# Fitting a minibinder to the strand edge of a single-stranded DNA-binding protein

An exposed β-strand edge poses a double chemical problem. Its backbone offers hydrogen bonds to almost any partner strand, so a binder must also match the particular nonpolar and charged side chains around it. Here the edge belongs to a single-stranded DNA-binding protein from Flavobacteriia, and it is flanked by a helix on one side and a sheet face on the other. All structures and binding outcomes described here are computed predictions, and none comes from an experiment.

Target sequence: MSLRNKITLIGRTGKDVEIVQFENGKLAKVSLATSDYYTNALGEKVEETQWHNLVCNGKLADLMEKYVEKGKEIAVEGKVVYRNYDDKEGQKRYITEVRVDQLVLLGSK

Starting minibinder, 63 residues: GDYLVILYKLNDPSMKIEFTDDLIYVYLNGIEFEYEASEFDLEESYEEDEDGDEYGVFIFKAR

Backbone model:
């Protein structure tokens, strides 16, 4: 595991896991919300939520499919990947993903 | 119905799992999670990914 590109995220899934099935395996797509709390310049307490696109393959995809549903708290570690694709209209789109390497499901609720 | 599910790579120092008689400690990048071992039945396996790195899978099922 390279320390040059490493990210840790702890949060809750925003929807059920999306499975993309292909002949040699499957890919699990997981939307993860992380929330930060801070006090702004006016002294007000603020909640800031960030959304992350998680991508899992192999055994990780199997575990996500079996044990993860909307609202599940998970901790993951992986690497940040920047990629692009052409949409239906031929427009180039940019997406940031986290390729998951390690997983902890943090609870039953 | 509760599960604690962990997948970690054995050669990655950012995650570590330690067992005592009573507790399961999971460390993720310095963050510690603690679970009561007596509440679960453990299933474990060790596998190898596409790059040849070994990883552990621990599934703790509530009793």
């Amino acid at each position: 595991m390279s320390l040059r590109n490493k990210i840790t995220l702890i949060g809750r899934t925003g929807k059920d896991v999306e499975i993309v099935q292909f002949e040699n395996g499957k890919l699990a797509k997981v939307s993860l919300a992380t929330s930060d709390y801070y006090t702004n310049a006016l002294g007000e307490k603020v909640e800031e939520t960030q959304w992350h696109n998680l991508v899992c393959n192999g055994k990780l995809a199997d575990l996500m499919e079996k044990y993860v549903e909307k609202g599940k708290e998970i901790a993951v570690e992986g690497k940040v990947v920047y990629r692009n694709y052409d949409d239906k209209e031929g427009q180039k789109r940019y997406i940031t993903e986290v390729r998951v390497d390690q997983l902890v499901l943090l609870g039953s609720k | 119905g509760d599960y604690l599910v962990i997948l970690y790579k054995l050669n990655d120092p950012s995650m570590k799992i330690e067992f005592t008689d009573d507790l399961i400690y999971v460390y993720l990048n310095g963050i510690e999670f603690e679970y009561e071992a007596s509440e679960f039945d453990l299933e474990e396996s060790y596998e190898e990914d596409e790059d040849g790195d070994e990883y552990g899978v621990f599934i703790f099922k509530a009793r």

In the starting model, binder V5 and L7, in strand 1, form backbone hydrogen bonds with target L105 and L103. Binder Y3, V5, L7, V57 and I59 lie against the target helix bearing K59, L60, L63 and Y67. Binder L28, I31 and F33 cover the target's sheet face, while binder K9, D12 and S14 meet a polar patch around target Q102.

Each round makes one or more swaps in the current lead, the best design so far, and is judged against it.

## Strand 1 and its neighbors

Round 1 makes the swap D2→E in the loop before binder strand 1, where the aspartate rests against target S108. Predicted binding is much stronger, and this design becomes the current lead. The glutamate keeps the contact and adds a salt bridge to target K72, plausibly because its extra methylene extends the carboxylate's reach. Packing along the target helix also shifts, so the bridge may be only part of the explanation.

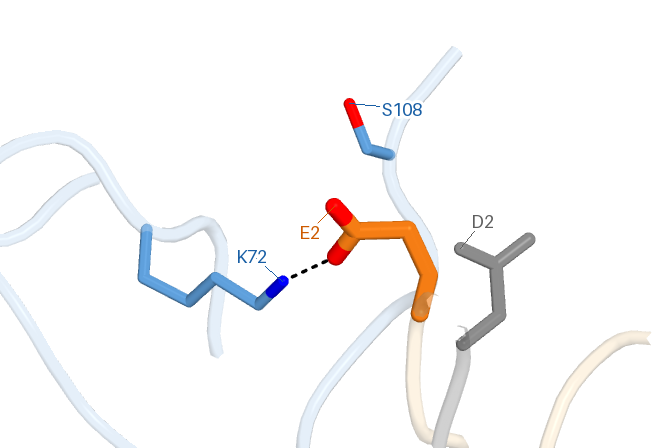
The D2→E swap beside target K72 and S108, with the old side chain in gray, the new one in orange and target residues in blue. Each close-up shows one of several predicted models, with close polar atoms joined by dashes; the text goes by what most predictions agree on, which may be fewer bonds.

Round 2 tries L7→V in strand 1, where the leucine touches target K59, L60 and L63. The calculation strongly disfavors it. Valine preserves the backbone bond to target L103 and contacts target L60 and L103, but loses K59 and L63. The shorter side chain probably cannot span the gap to the helix as well.

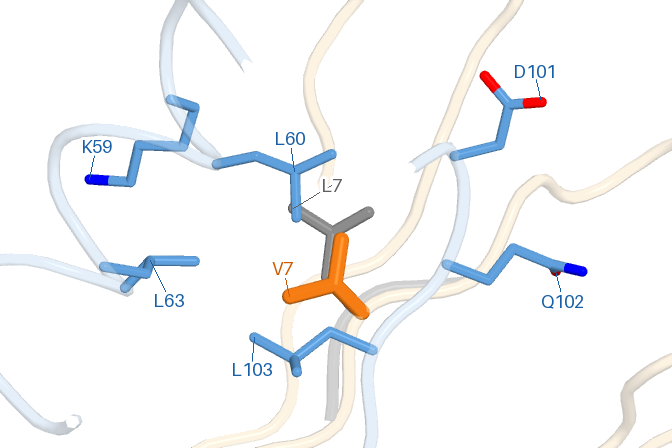
L7→V among target K59, L60, L63 and L103.

In round 3, V57→D replaces a strand 6 valine that only grazes target K59 and L63. Predicted affinity is far lower. No reliable bound arrangement emerges, so new contacts are unknown. A likely cost is stripping water from a carboxylate beside a leucine, even with a lysine nearby.

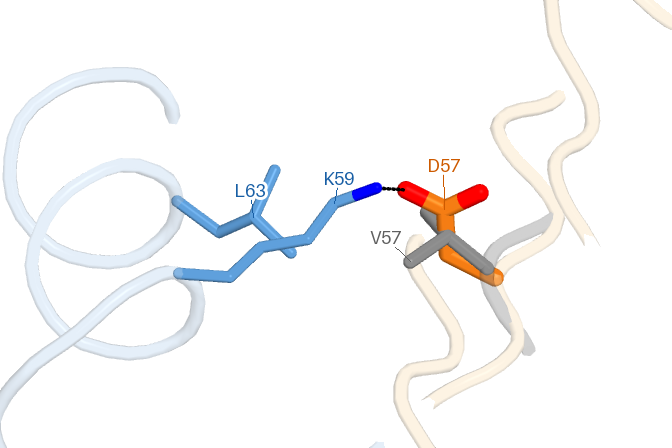
V57→D near target K59 and L63.

Round 4 combines K9→Q/F33→V. Binder K9 forms a salt bridge with target D101, touches target M1 and Q102, and hydrogen-bonds to the latter through its backbone; binder F33 lies on target A75 and L106. The variant is predicted to bind much more weakly and cannot be placed on the target with confidence. Losing the charge, the ring or both could be responsible.

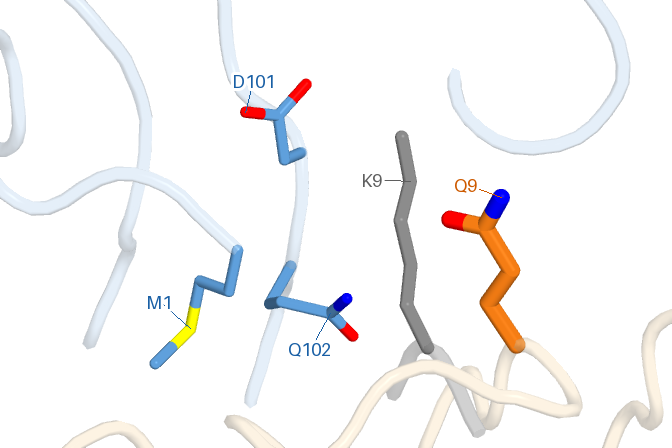
K9→Q with target M1, D101 and Q102.

Round 5 returns to the leucine against target K59, L60 and L63, this time with L7→Q. The swap is predicted to weaken binding. Glutamine retains the backbone pairing and still reaches target L60 and L63, though not K59. Length alone seems insufficient, since a polar amide is a poor partner for leucines.

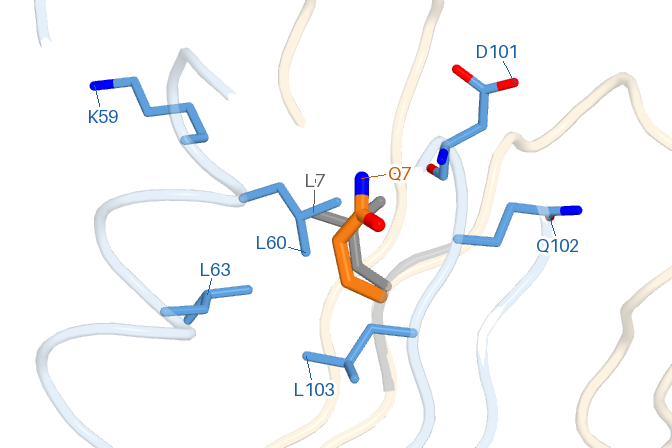
L7→Q among target K59, L60, L63 and L103.

## The sheet face and the polar patch

Round 6 pairs L28→I/V57→T. Binder L28, in strand 3, covers target T8, A75 and E77, while binder V57 skims target K59 and L63. Predicted binding is weaker. The isoleucine contacts target A75 and V104, the threonine settles against target K59 and L63, and the salt bridges from binder E2 and K9 disappear. Altered branching on the sheet or a hydroxyl beside the helix could each contribute.

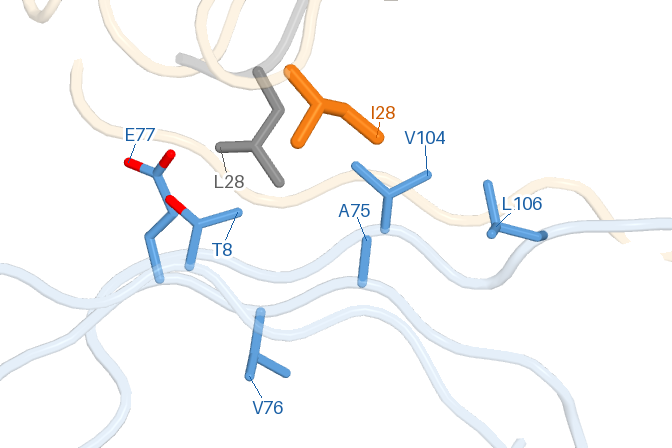
L28→I over target T8, A75, E77 and V104.

Round 7 introduces D53→I in strand 6, where the aspartate has only marginal contact with target M1. Predicted affinity is essentially unchanged, and the swap is not kept. Isoleucine finds no lasting partner on the target, which suggests that this position lies outside the working interface.

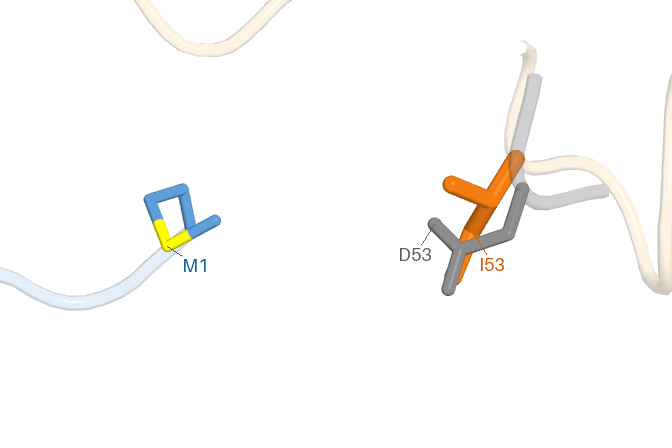
D53→I near target M1.

Round 8 makes D12→N/L28→H. Binder D12, in a loop, forms a salt bridge with target K6, hydrogen-bonds to target Q102 and touches target M1, but sits near the like charge of target E77. Binder L28 lies on target T8, A75 and E77. The pair is heavily disfavored by the calculation.

Asparagine scarcely reaches target Q102, and histidine hydrogen-bonds to target E77 while leaving T8 and A75. Binder K9 and S14 also lose their hydrogen bonds to target Q102. Any relief of repulsion appears outweighed by the disrupted polar network or the lost packing.

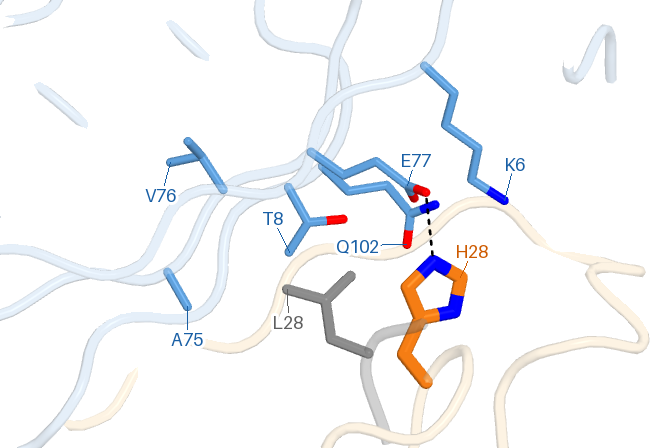
L28→H with target K6, T8, A75, E77 and Q102.

Round 9 tests D53→N, again at the aspartate on the fringe of target M1. The calculation shows no real preference, so the current lead stays. Asparagine makes no persistent target contact. The bridge from binder E2 to target K72 vanishes without evident cost, a reason for caution in crediting it with the gain in round 1.

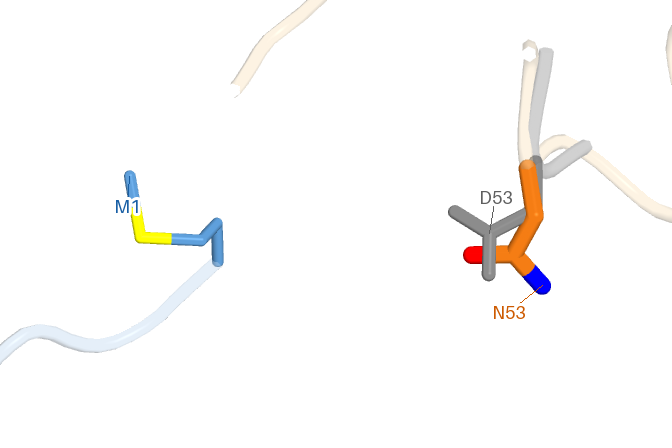
D53→N near target M1.

Round 10 joins L7→V/D12→S, changing both the leucine on the target helix and the aspartate paired with target K6. Predicted binding is far weaker. The complex is too uncertain for contacts to be read. Valine was already costly alone, so the serine's share cannot be assigned.

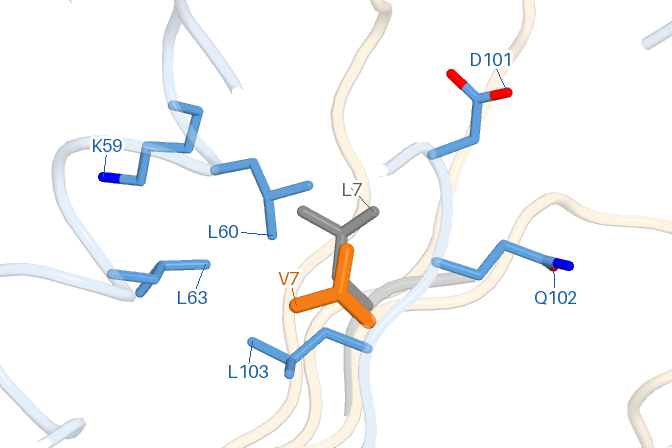
L7→V beside target K59, L60, L63 and L103.

In round 11, Y35→W replaces a strand 4 tyrosine that brushes target V104, L106 and G107. The variant is predicted to bind more tightly and becomes the current lead, carrying E2 and W35. Tryptophan packs against target L106, and its larger ring probably covers nonpolar surface that tyrosine only approaches. The gain comes although binder E2 loses its bridge to target K72 and binder V26 leaves target V104.

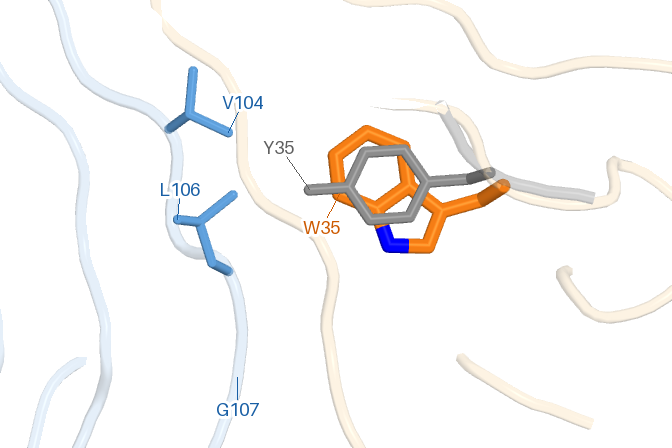
Y35→W beside target V104, L106 and G107.

Round 12 makes S14→T at a loop serine that hydrogen-bonds to target E77 and Q102. Predicted binding stays about level, and serine is retained. Threonine keeps these bonds and adds contact with target K6. The shared hydroxyl seems to do the same job, with little benefit from the added methyl.

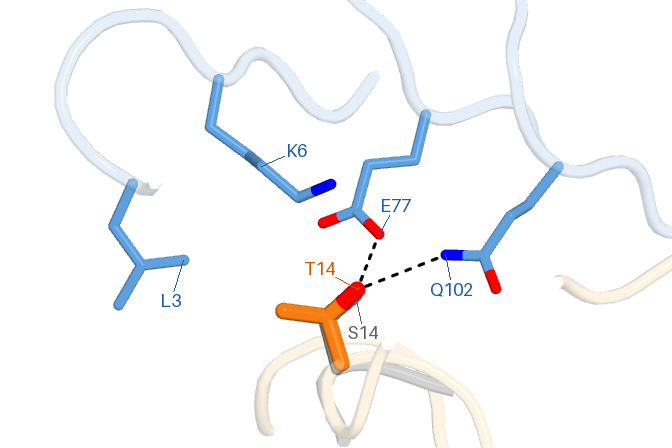
S14→T among target L3, K6, E77 and Q102.

## Along the target helix

Round 13 tries Y3→L in strand 1, where the tyrosine lies against target Y67. Predicted affinity is much lower. Leucine still touches that residue, but binder L7, D12 and M15 lose packing with target K59, Q102 and V104, respectively. A broad aromatic contact may seat the strand in a way that leucine cannot.

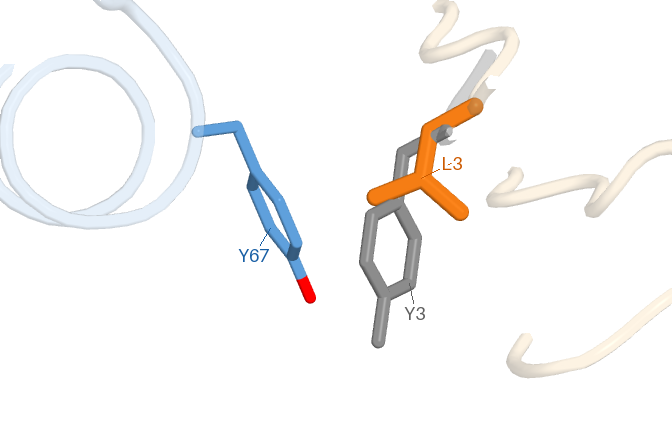
Y3→L next to target Y67.

Round 14 alters adjacent residues with L7→V/Y8→R. The leucine contacts target K59, L60 and L63, whereas the tyrosine hardly meets target Q102. Together the swaps are predicted to weaken binding. Arginine remains just as peripheral, valine touches target L60 and L103, and neither it nor binder V5 now reaches target L63. The pattern resembles round 2, although arginine's effect is not isolated.

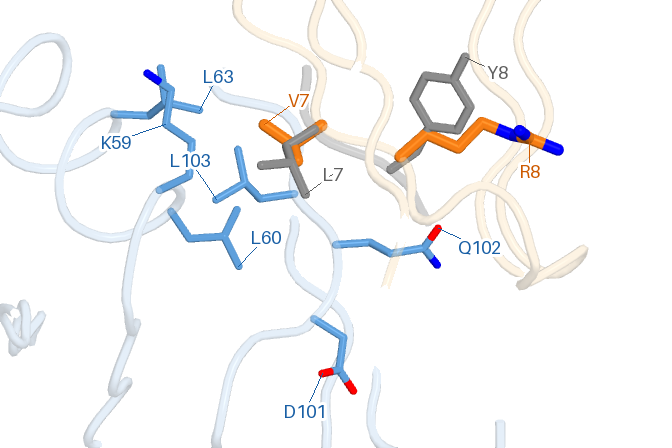
L7→V/Y8→R with target K59, L60, L63, Q102 and L103.

Round 15 applies L7→V/D12→S to the current lead, which now contains W35. As before, the leucine meets the target helix and the aspartate engages target M1, K6 and Q102. Predicted binding is weaker, by a smaller margin than in round 10. Serine keeps a hydrogen bond to target Q102 but cannot form the salt bridge to K6, and valine again misses target L63. Either loss may matter.

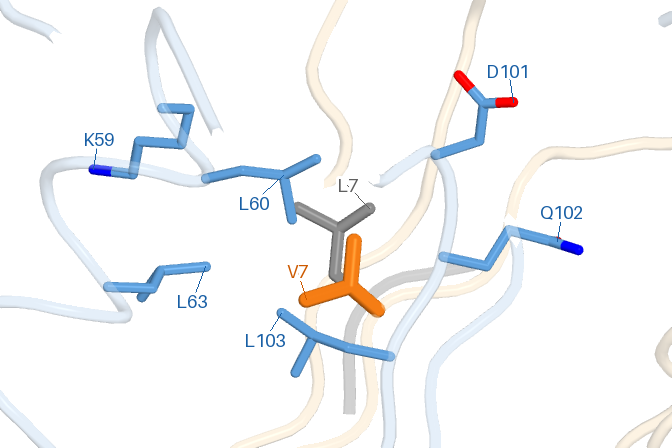
L7→V facing target K59, L60, L63 and L103.

Round 16 introduces I59→F in strand 6, where the isoleucine rests on target Y67. The calculation disfavors the swap by a wide margin. With no dependable model of the complex, contacts cannot explain why. One possibility is that the ring crowds a site already shared with binder Y3 and V5.

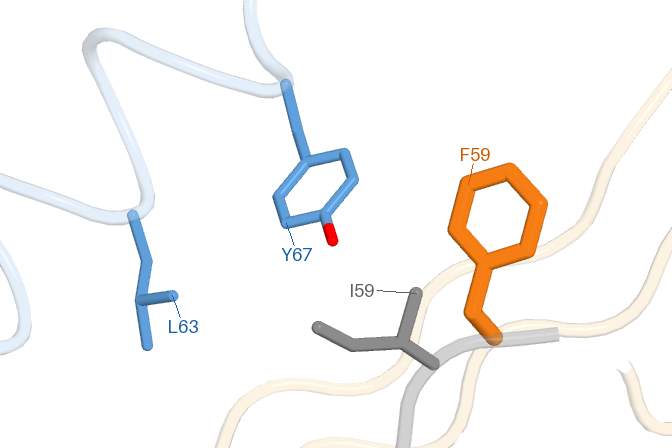
I59→F near target L63 and Y67.

Round 17 combines L28→M/E48→M. Binder L28 covers target T8, A75 and E77, and binder E48, in strand 5, makes glancing contact with target K59. Predicted affinity is higher, and both swaps join the current lead.

Binder M28 now meets target A75, Q102 and L103, while binder M48 lies along target K59 and L60. The backbone of binder D49 gains a hydrogen bond to target K59, which binder L7 no longer touches. Methionine is flexible and nonpolar, so it may adapt well to the sheet, to the hydrocarbon stem of the lysine, or to both. Neither swap can be credited alone.

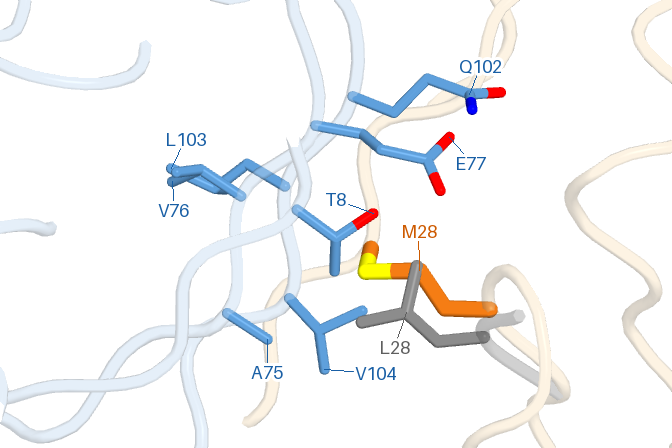
L28→M with target T8, A75, E77, Q102 and L103.

Round 18 makes L7→V/V57→I. Binder L7 now touches target L60, L63 and L103, and binder V57 also meets target L63. The variant is predicted to bind far more weakly. Isoleucine holds on to target L63, but binder positions 5 and 7 lose it, and binder M48 leaves target L60. A carbon added at position 57 apparently cannot make up for one removed at position 7.

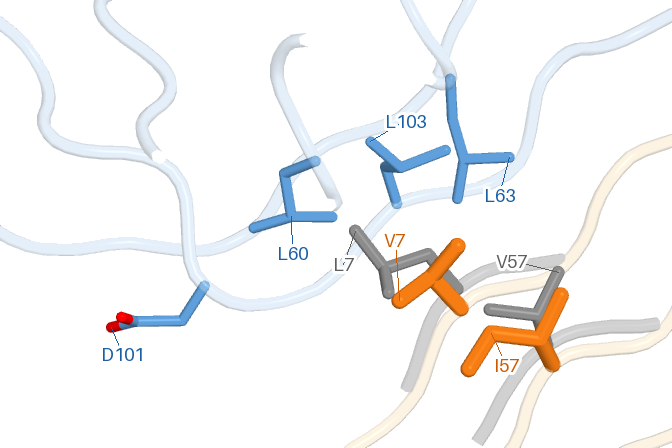
L7→V/V57→I among target L60, L63, D101 and L103.

## The whole interface

The best design overall comes from round 17 and carries D2→E/L28→M/Y35→W/E48→M. Its predicted binding is much stronger than that of the starting design, and its interface is modelled with confidence. In this model, binder E2 forms the salt bridge to target K72 and also hydrogen-bonds to target S108.

Final sequence: GEYLVILYKLNDPSMKIEFTDDLIYVYMNGIEFEWEASEFDLEESYEMDEDGDEYGVFIFKAR

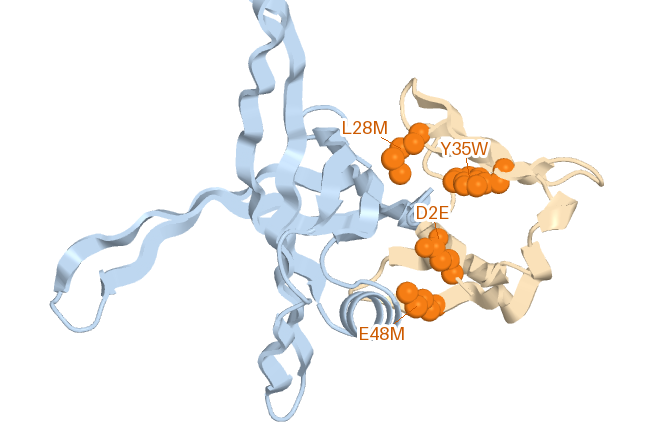
The whole final complex, with the target in pale blue, the binder in pale orange and side chains that differ from the start as orange spheres.

The predictions favor a binder strand that pairs with target L103 and L105 through positions 5 and 7 while presenting well-fitted side chains to the helix. The clearest preferences are leucine at binder position 7, nonpolar and long enough to reach target L63, and tyrosine at position 3 against target Y67. Aliphatic residues support them, with valine at binder position 57 and isoleucine at 59.

Around this core, the calculation favors glutamate at binder position 2, tryptophan at 35 over target L106, and methionines at 28 and 48 taken together. It also favors retaining binder K9 and D12 opposite target D101 and K6, and binder F33 on the sheet, although that evidence comes only from combined swaps. Binder position 14 accepts either serine or threonine, and position 53 is indifferent to the changes tried.

The predictions argue against shortening binder L7 or making it polar, replacing the ring at position 3 with leucine, placing a carboxylate at 57, and enlarging 59 to phenylalanine.